Fitting a minibinder to a phage gp6-like connector protein

A glutamate sits on a helix of our target, offering a negative charge just ahead of a stretch of largely hydrophobic surface. The target is a phage gp6-like head-tail connector protein from Cytophagales, and its partner here was a helical minibinder of 75 residues.

The target had this sequence: MSKILNEIDHALAAFDLSRGRPVAIELGELKYTQLVLDVAHLYRDGGELTTNTGRPLAYKGLEILRDELHVDRVRVI

The binder started out as: SRIRRFNRRLFRLVERWFAIEDAGGDSRRSFLALDREFRAFVREVRRAFPDPREAEELMEQIADFDELLRIVLSQ

Folding the sequences together gives this model.
């Protein structure tokens, strides 16, 4: 299992539903690159990501957003 | 920062990897060219971070991409 997908799953599980429903997953630059690399590996094994030309678009129905202001962020918004 | 700039360069190399995969056909020459550029990039990163603990996540990502290149070039 991908380390970054595990981090995302953890953030999803921790999301405070009293504030609404999650709408997106924000990833800092290093975290986004990690996900892109895992997509490249999963191309040989398969996965639960929605991608286009190797770019991750969504995970579990939530849009993936690259956050250029942060390096290490993994946040569900 | 230096880590952000190196990360962006690595990201572009990964994008080229996907573009070569998408092109299909006999891609060995393209992967060899990508690998040469990647090795030069790794030398630059090692010069900038003599202690790899200063760029641990970047070095892990470099190792992951290296593995991808070894796999495709071994076929």
């Amino acid at each position: 299992m991908s380390k970054i997908l595990n981090e995302i799953d953890h953030a999803l599980a921790a999301f405070d539903l009293s504030r609404g429903r999650p709408v997106a997953i924000e990833l800092g630059e290093l975290k986004y690159t990690q996900l892109v690399l895992d997509v490249a590996h999963l191309y040989r094994d398969g996965g639960e990501l929605t991608t286009n030309t190797g770019r991750p678009l969504a995970y579990k129905g939530l849009e993936i957003l690259r956050d250029e202001l942060h390096v290490d962020r993994v946040r569900v918004i | 920062s230096r880590i952000r700039r190196f990360n962006r360069r690595l990201f572009r190399l990964v994008e080229r990897w996907f573009a070569i995969e998408d092109a299909g056909g006999d891609s060995r020459r393209s992967f060899l060219a990508l690998d040469r550029e990647f090795r030069a990039f790794v030398r630059e990163v090692r010069r900038a971070f003599p202690d790899p603990r200063e760029a641990e996540e970047l070095m892990e990502q470099i190792a992951d991409f290296d593995e991808l290149l070894r796999i495709v070039l071994s076929q």

Every structure and binding outcome here was a prediction, with no experiment behind it.

In the starting model, the binder used its first and third helices. From the first, Arg4 and Arg8 formed salt bridges with that glutamate, the target's Glu29, while Phe11, Val14, Trp17 and Phe18 followed the hydrophobic stretch. The third helix ran alongside, from the target's Leu30 to its His41. Each mutant was made from, and compared with, the best design so far, which I'll call the incumbent.

What Asn7→Leu/Trp17→Leu did to predicted binding was weaken it. On the binder's first helix, Asn7 had rested against the target's Glu29 and Leu30 and hydrogen-bonded to Thr33, while Trp17 had covered the target's Ala40. Leucine cannot make that hydrogen bond and reaches less far than tryptophan, so either mutation could have hurt. The mutant could not be placed reliably on the target.

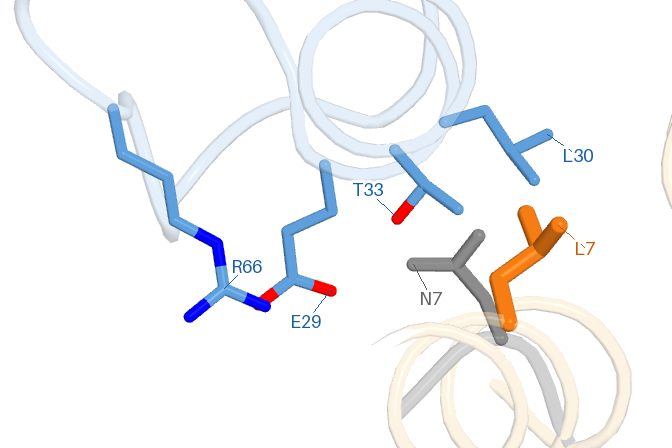
Asn7→Leu, laid onto the earlier design's pose, with the old side chain in gray, the new one in orange, and target residues Glu29, Leu30, Thr33 and Arg66 in blue. Only one of the repeated predictions is pictured each time, with dashes for its possible hydrogen bonds; the discussion ignores those that don't recur across predictions.

Introducing Leu68→Gln/Ile71→Ala into the binder's third helix lowered its predicted affinity. Leu68 had lain against the target's Ala40 and His41, whereas Ile71 had no lasting contact. The mutant's binding position was uncertain. I would suspect the polar glutamine, although trimming Ile71 might have disturbed the binder itself.

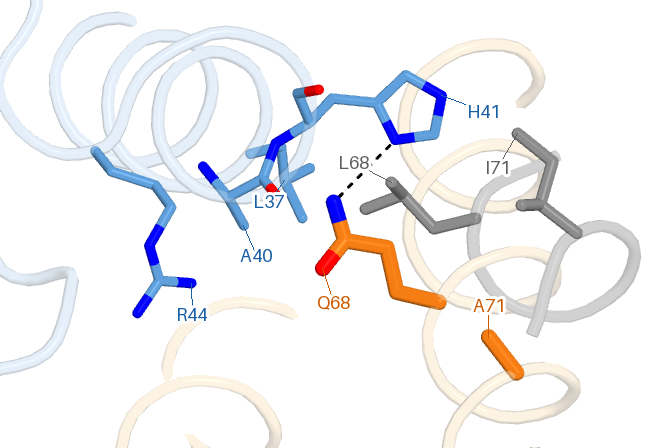
Leu68→Gln/Ile71→Ala, with the target's Leu37, Ala40, His41 and Arg44.

Against the incumbent, Arg8→His/Asp22→Gln was predicted to be equivalent. Binder position 8 exchanged its salt bridge to the target's Glu29 for a hydrogen bond to Arg66, which may have compensated. Farther along the first helix, position 22 only grazed the target's Thr53 with either side chain.

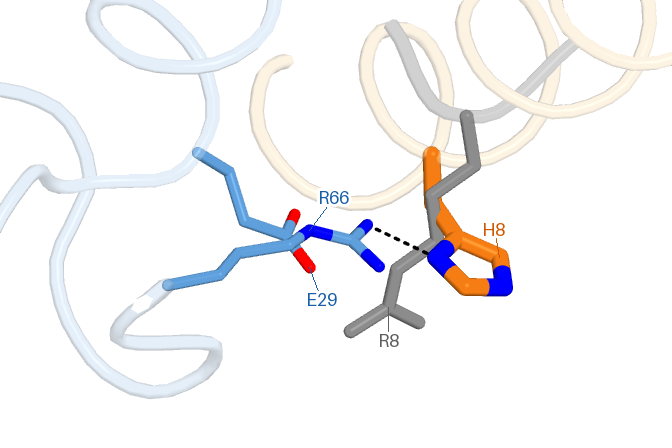
Arg8→His, with the target's Glu29 and Arg66.

For Arg4→Val/Asn7→Glu, the computed call was worse. Besides pairing with the target's Glu29, binder Arg4 had hydrogen-bonded to the backbone of Glu68 and leaned on Val71. No dependable complex emerged, but removing a positive charge and adding a negative one near Glu29 plausibly turned attraction into repulsion.

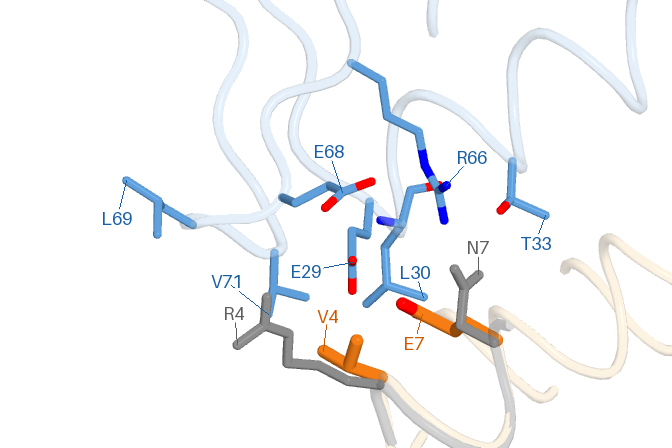
Arg4→Val/Asn7→Glu, laid onto the earlier design's pose, with target residues including Glu29, Thr33, Glu68 and Val71.

The predicted effect of Glu60→His/Leu68→Lys was to weaken binding. On the third helix, Glu60 had merely brushed the target's Lys3, so the likelier cost lay in putting a charge where Leu68 had met the target's Ala40 and His41. The mutant's placement was too doubtful to check that idea.

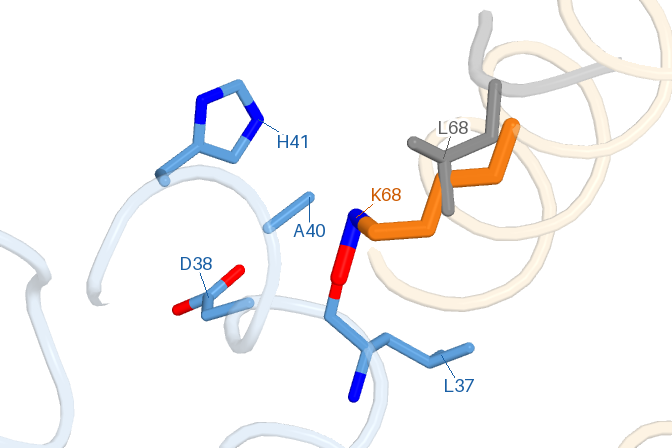
Leu68→Lys, with the target's Leu37, Asp38, Ala40 and His41.

Putting Asn7→His/Leu68→Lys into the binder reduced its expected affinity, and left it without a well-defined position on the target. Histidine may have been too bulky to reproduce the asparagine's hydrogen bond to the target's Thr33, and lysine again replaced a hydrophobic contact. Their effects could not be separated.

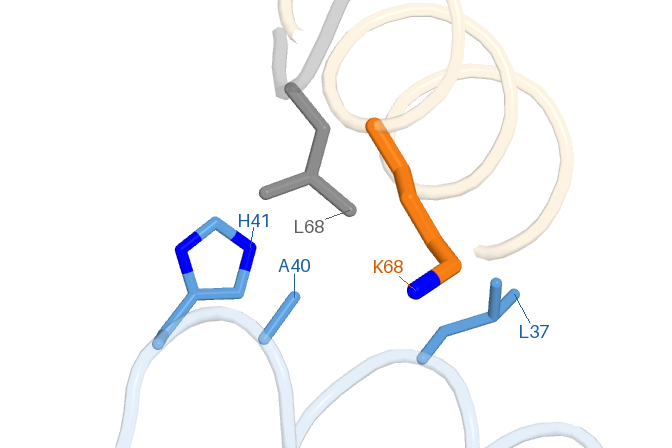
Leu68→Lys, near the target's Leu37, Ala40 and His41.

Set against the incumbent, Asn7→Ile/Gln61→Leu came out about equal in predicted binding. Ile7 stayed on the target's Glu29 and Leu30 but lacked the hydrogen bond to Thr33. On the third helix, Leu61 gave up a hydrogen bond to the target's Leu30 backbone and nestled among Leu30, Thr33, Gln34 and Leu37. Binder Asp64 also reached Leu37, while Phe18 left the target's Ala40. Added packing may have offset the lost bonds. The starting design remained the incumbent.

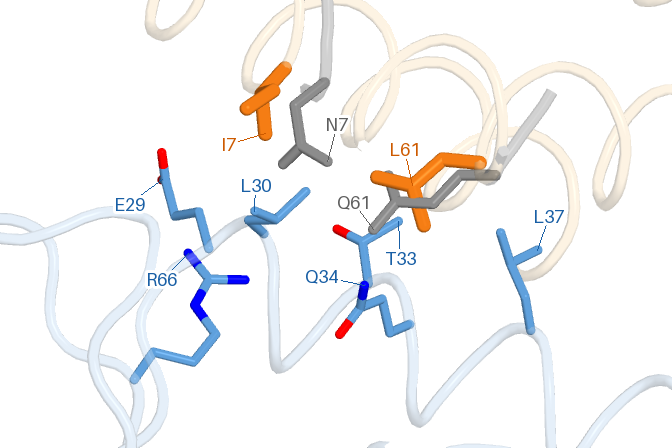
Asn7→Ile/Gln61→Leu, with target residues including Glu29, Leu30, Thr33, Gln34 and Leu37.

For Phe11→Leu, the computed call was far better. In the middle of the first helix, phenylalanine had touched the target's Tyr32; leucine touched both Tyr32 and Val36. Hydrogen bonds also appeared from binder Asn7 to the target's Glu29 backbone and from binder Asp64 to the target's Gln34. My reading is that a smaller, branched side chain fitted where a rigid ring sat awkwardly, letting both helices settle. This mutant became the incumbent.

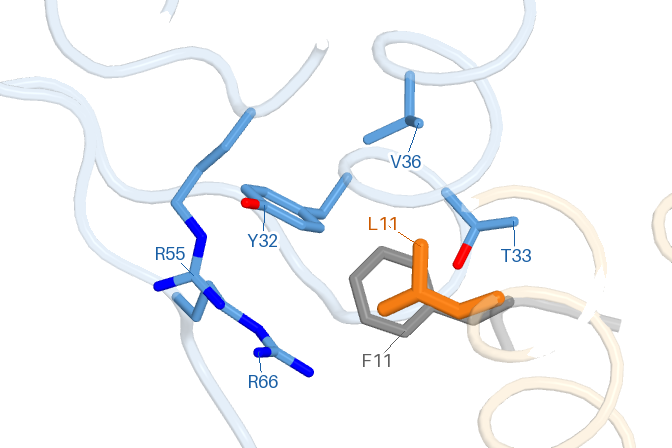
Phe11→Leu, with the target's Tyr32, Thr33, Val36, Arg55 and Arg66.

What Asn7→Ser/Gln61→Asn did to modelled binding was strengthen it. Both side chains became shorter and stayed polar. Ser7 kept the hydrogen bonds to the target's Glu29 backbone and Thr33 while letting go of Leu30. Asn61 kept the bond to the target's Leu30 backbone and the contact with Leu37, and shifted from Thr33 to Gln34. Binder Arg8 gained packing against the target's Glu29 and a salt bridge to Glu68, though it neared the positive Arg66, and binder Asp64 lost its bond to Gln34. Perhaps the pair supplied the same bonds with less crowding. Both were carried forward with Leu11.

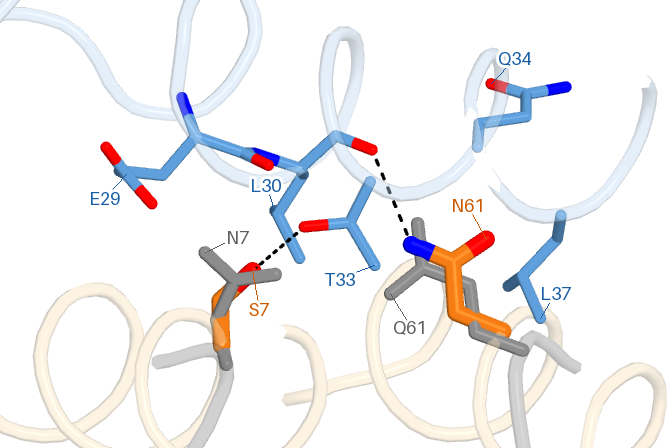
Asn7→Ser/Gln61→Asn, with the target's Glu29, Leu30, Thr33, Gln34 and Leu37.

Introducing Leu11→His/Asp64→Leu lowered predicted affinity sharply. His11 hydrogen-bonded to the target's Thr33 and Arg66 but abandoned Val36, and Leu64, on the third helix, lay against the target's Leu37 and His41. Meanwhile, binder Ile3, Arg4 and Ser7 each lost an interaction with the target's Glu29 or Leu30. A polar ring may have unseated the first helix despite its new bonds, though Leu64 could share the blame.

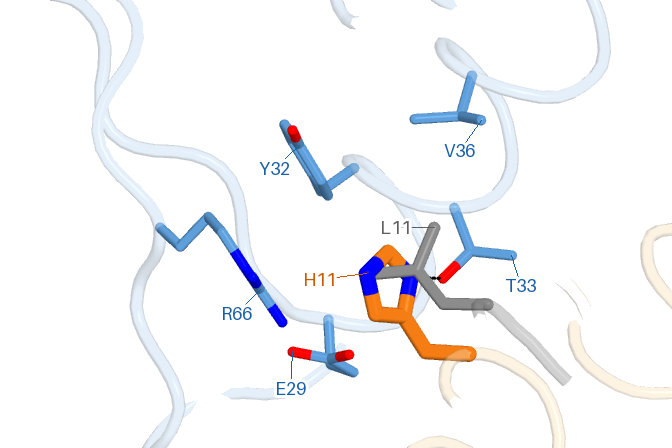
Leu11→His, with the target's Glu29, Tyr32, Thr33, Val36 and Arg66.

Compared with the incumbent, Ser30→Pro was predicted to bind equally well. Proline often disrupts helices, but this position on the binder's second helix had no steady contact with the target before or after, which probably explains the tolerance. It was not kept.

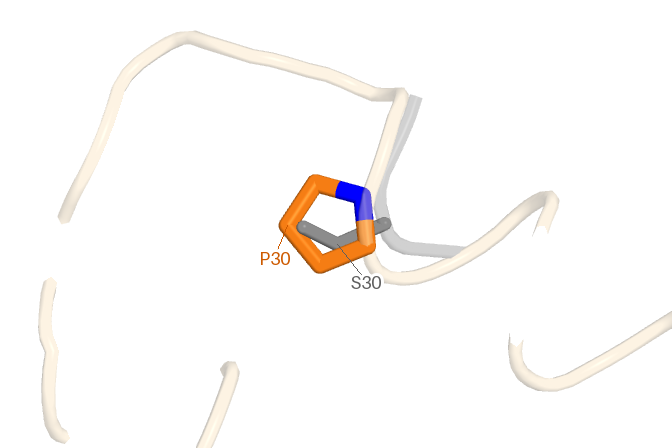
Ser30→Pro, with no target residue close enough to draw.

On Arg8→Lys, the computed verdict was no real difference. Like arginine, lysine formed salt bridges with the target's Glu29 and Glu68 and sat near Arg66. Either long, positive side chain apparently served, and the incumbent stood.

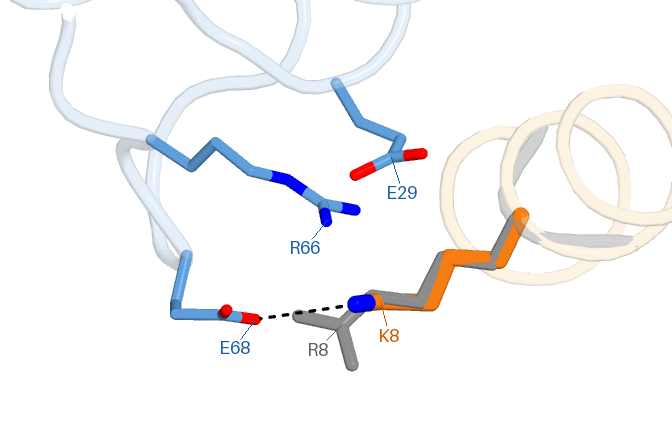
Arg8→Lys, with the target's Glu29, Arg66 and Glu68.

What Ser7→Ile did to expected binding was weaken it. Isoleucine touched the target's Glu29, Leu30 and Val71 but forfeited the hydrogen bonds to the Glu29 backbone and Thr33. Binder Ile3 and Arg4 also slipped off the target's Leu30 and Glu29, respectively, although Asp22 gained a contact with the target's Thr53. Hydrophobic bulk seemed a poor trade for serine's bonds. Isoleucine had been tolerated earlier, but there it replaced asparagine and came with Leu61.

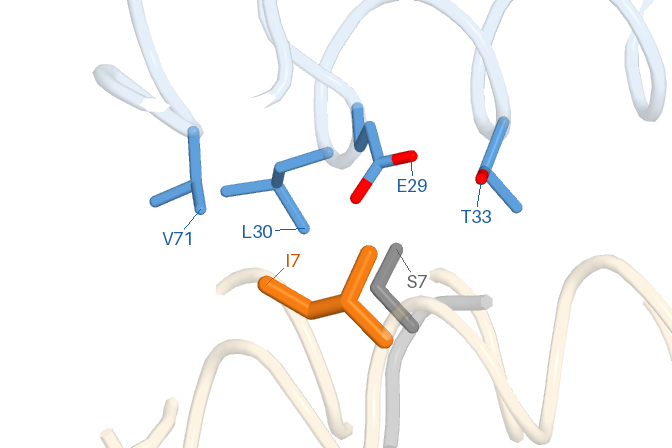
Ser7→Ile, with the target's Glu29, Leu30, Thr33 and Val71.

Bringing Phe18→Thr/Asp64→Thr into the binder reduced its modelled affinity. Phe18 had spread across the target's Val36, Val39 and Ala40 and the loop residues Thr53 and Gly54; threonine only skimmed the loop. Thr64 removed a negative charge near the target's Asp38 and met Leu37, but binder positions 64 and 67 both lost their hold on His41. The missing ring was probably a major cost, though it was not tested alone.

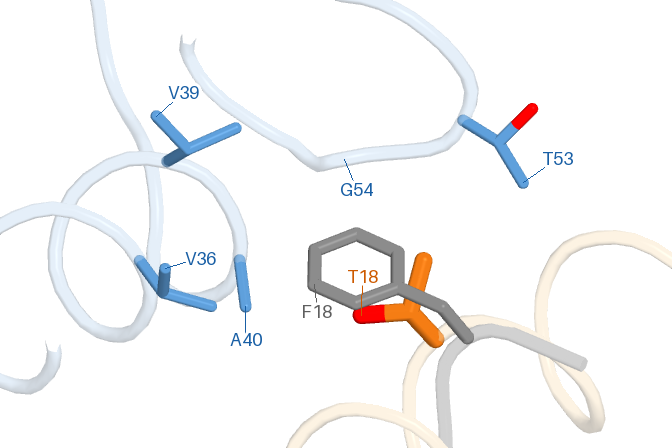
Phe18→Thr, with the target's Val36, Val39, Ala40, Thr53 and Gly54.

Arg4→Glu, weighed against the incumbent, was a predicted tie. Glutamate still lay against the target's Glu29 and Val71, though the hydrogen bond to the Glu68 backbone disappeared, as did binder Arg8's salt bridge to Glu68. You might have expected a penalty in such acidic surroundings, and the contacts did not explain its absence. Arg4 stayed.

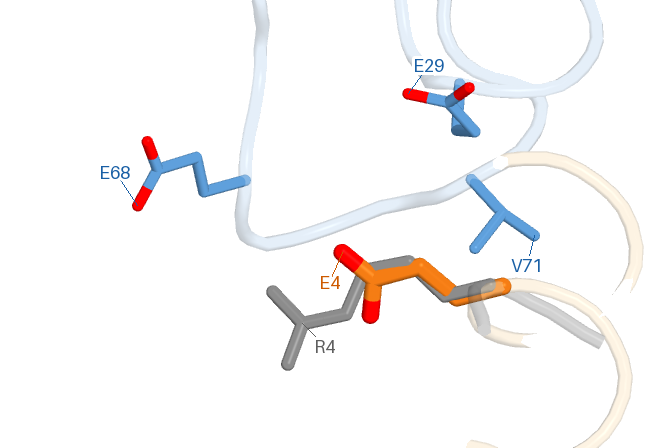
Arg4→Glu, with the target's Glu29, Glu68 and Val71.

For Ser7→Phe/Glu67→Tyr, the prediction was far worse, and no trustworthy bound arrangement was found. Ser7 had bonded to the target's Glu29 and Thr33, and Glu67, on the third helix, had rested on the target's His41. A large ring in place of serine could well have crowded the interface, but the tyrosine may have contributed.

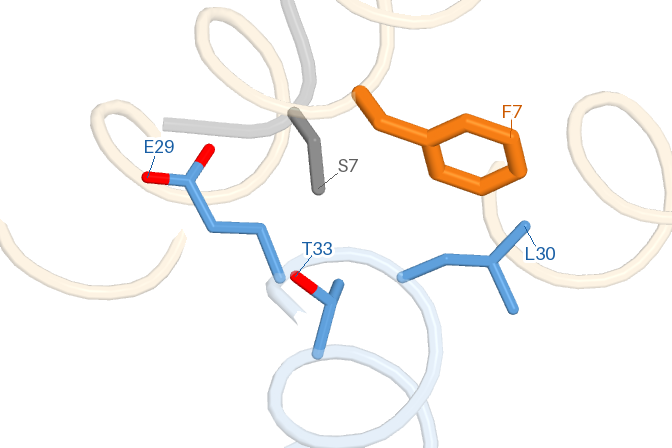
Ser7→Phe, with the target's Glu29, Leu30 and Thr33.

What Ile3→Met/Arg4→His did to predicted binding was leave it much as it was. At the start of the first helix, methionine took over the contact with the target's Leu30. Histidine lay against the target's Glu29, Glu68 and Val71 without the backbone hydrogen bond. Binder Arg8 lost its bridge to Glu68, and Asp64 reached the target's Leu37. Preserved packing seemed sufficient here, but neither mutation was adopted.

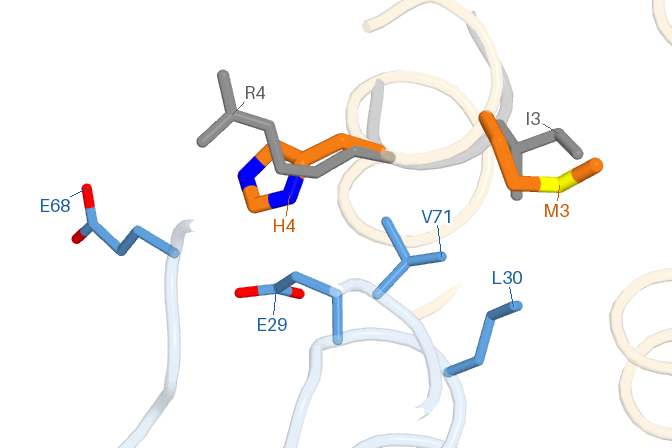
Ile3→Met/Arg4→His, with the target's Glu29, Leu30, Glu68 and Val71.

Introducing Phe65→Leu/Leu68→Gly into the third helix greatly lowered expected affinity. Leu65 still met the target's Leu37, but Gly68 lost Ala40 and scarcely reached His41. On the first helix, Trp17 also left Ala40, while Ser7 lost its packing and Arg8 its salt bridge with the target's Glu29. Glycine, which has no side chain and tends to loosen helices, was the likelier culprit.

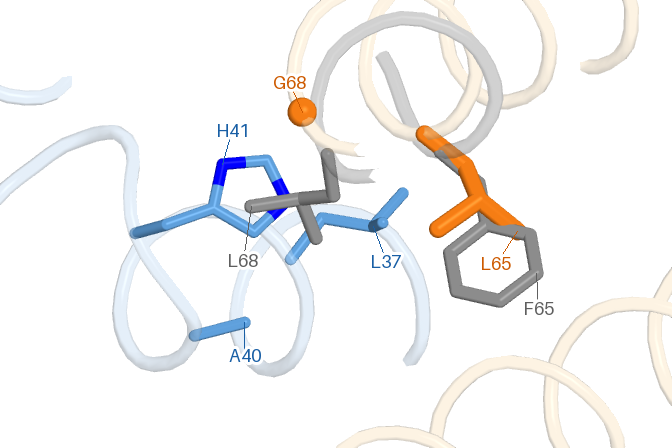
Phe65→Leu/Leu68→Gly, with the target's Leu37, Ala40 and His41.

On Val14→Tyr, the computed call was worse. Valine had rested on the target's Leu37. Tyrosine reached instead to Val36 and Ala40 and hydrogen-bonded to the Gly54 backbone. Binder Phe18, a helical turn away, lost the target's Val39 and Ala40, and Glu57 lost the target's Leu30. The new ring apparently competed for surface that its neighbour already covered.

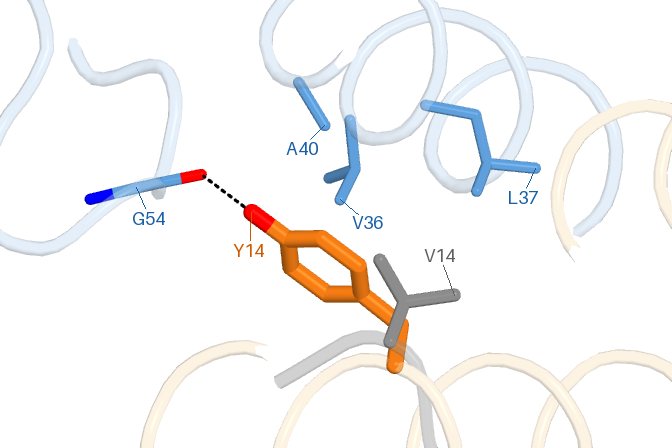
Val14→Tyr, with the target's Val36, Leu37, Ala40 and Gly54.

The best design overall therefore carried Asn7→Ser/Phe11→Leu/Gln61→Asn. It was predicted to bind far better than the starting design, with a confidently modelled interface.

Its sequence was: SRIRRFSRRLLRLVERWFAIEDAGGDSRRSFLALDREFRAFVREVRRAFPDPREAEELMENIADFDELLRIVLSQ

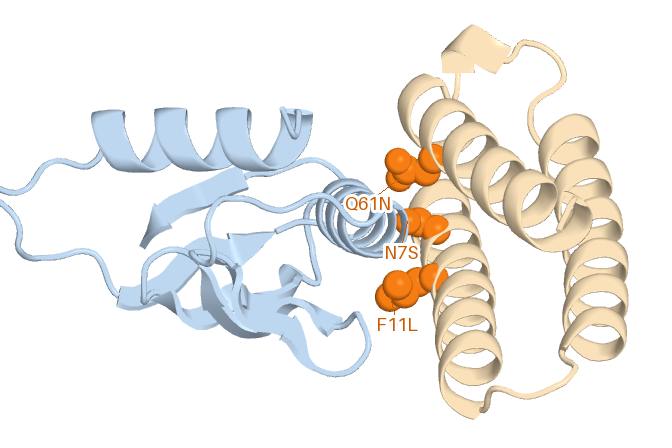
The whole final complex, with the target in pale blue, the binder in pale orange, and the side chains that differ from the start as orange spheres.

So what does this target want? The predictions favored two helices laid along its surface from Glu29 to His41, with side chains carefully matched in size. The clearest preference was for leucine at binder position 11, against the target's Tyr32 and Val36. Short hydrogen-bonding residues, serine at 7 and asparagine at 61, were favored as a pair, engaging the target's Thr33 and the backbone of Glu29 and Leu30. Compact valine suited position 14, over the target's Leu37. Phenylalanine at 18 and leucine at 68, both meeting the target's Ala40, looked worth keeping, although that evidence came from paired mutations.

Binder positions 3, 4 and 8 accepted the alternatives tried, even a charge reversal at 4. The predictions argued against rings at 11 and 14 and against trading Ser7 for hydrophobic bulk. Less directly, they argued against shrinking Phe18, or replacing Leu68 with a polar residue, a charged one or glycine.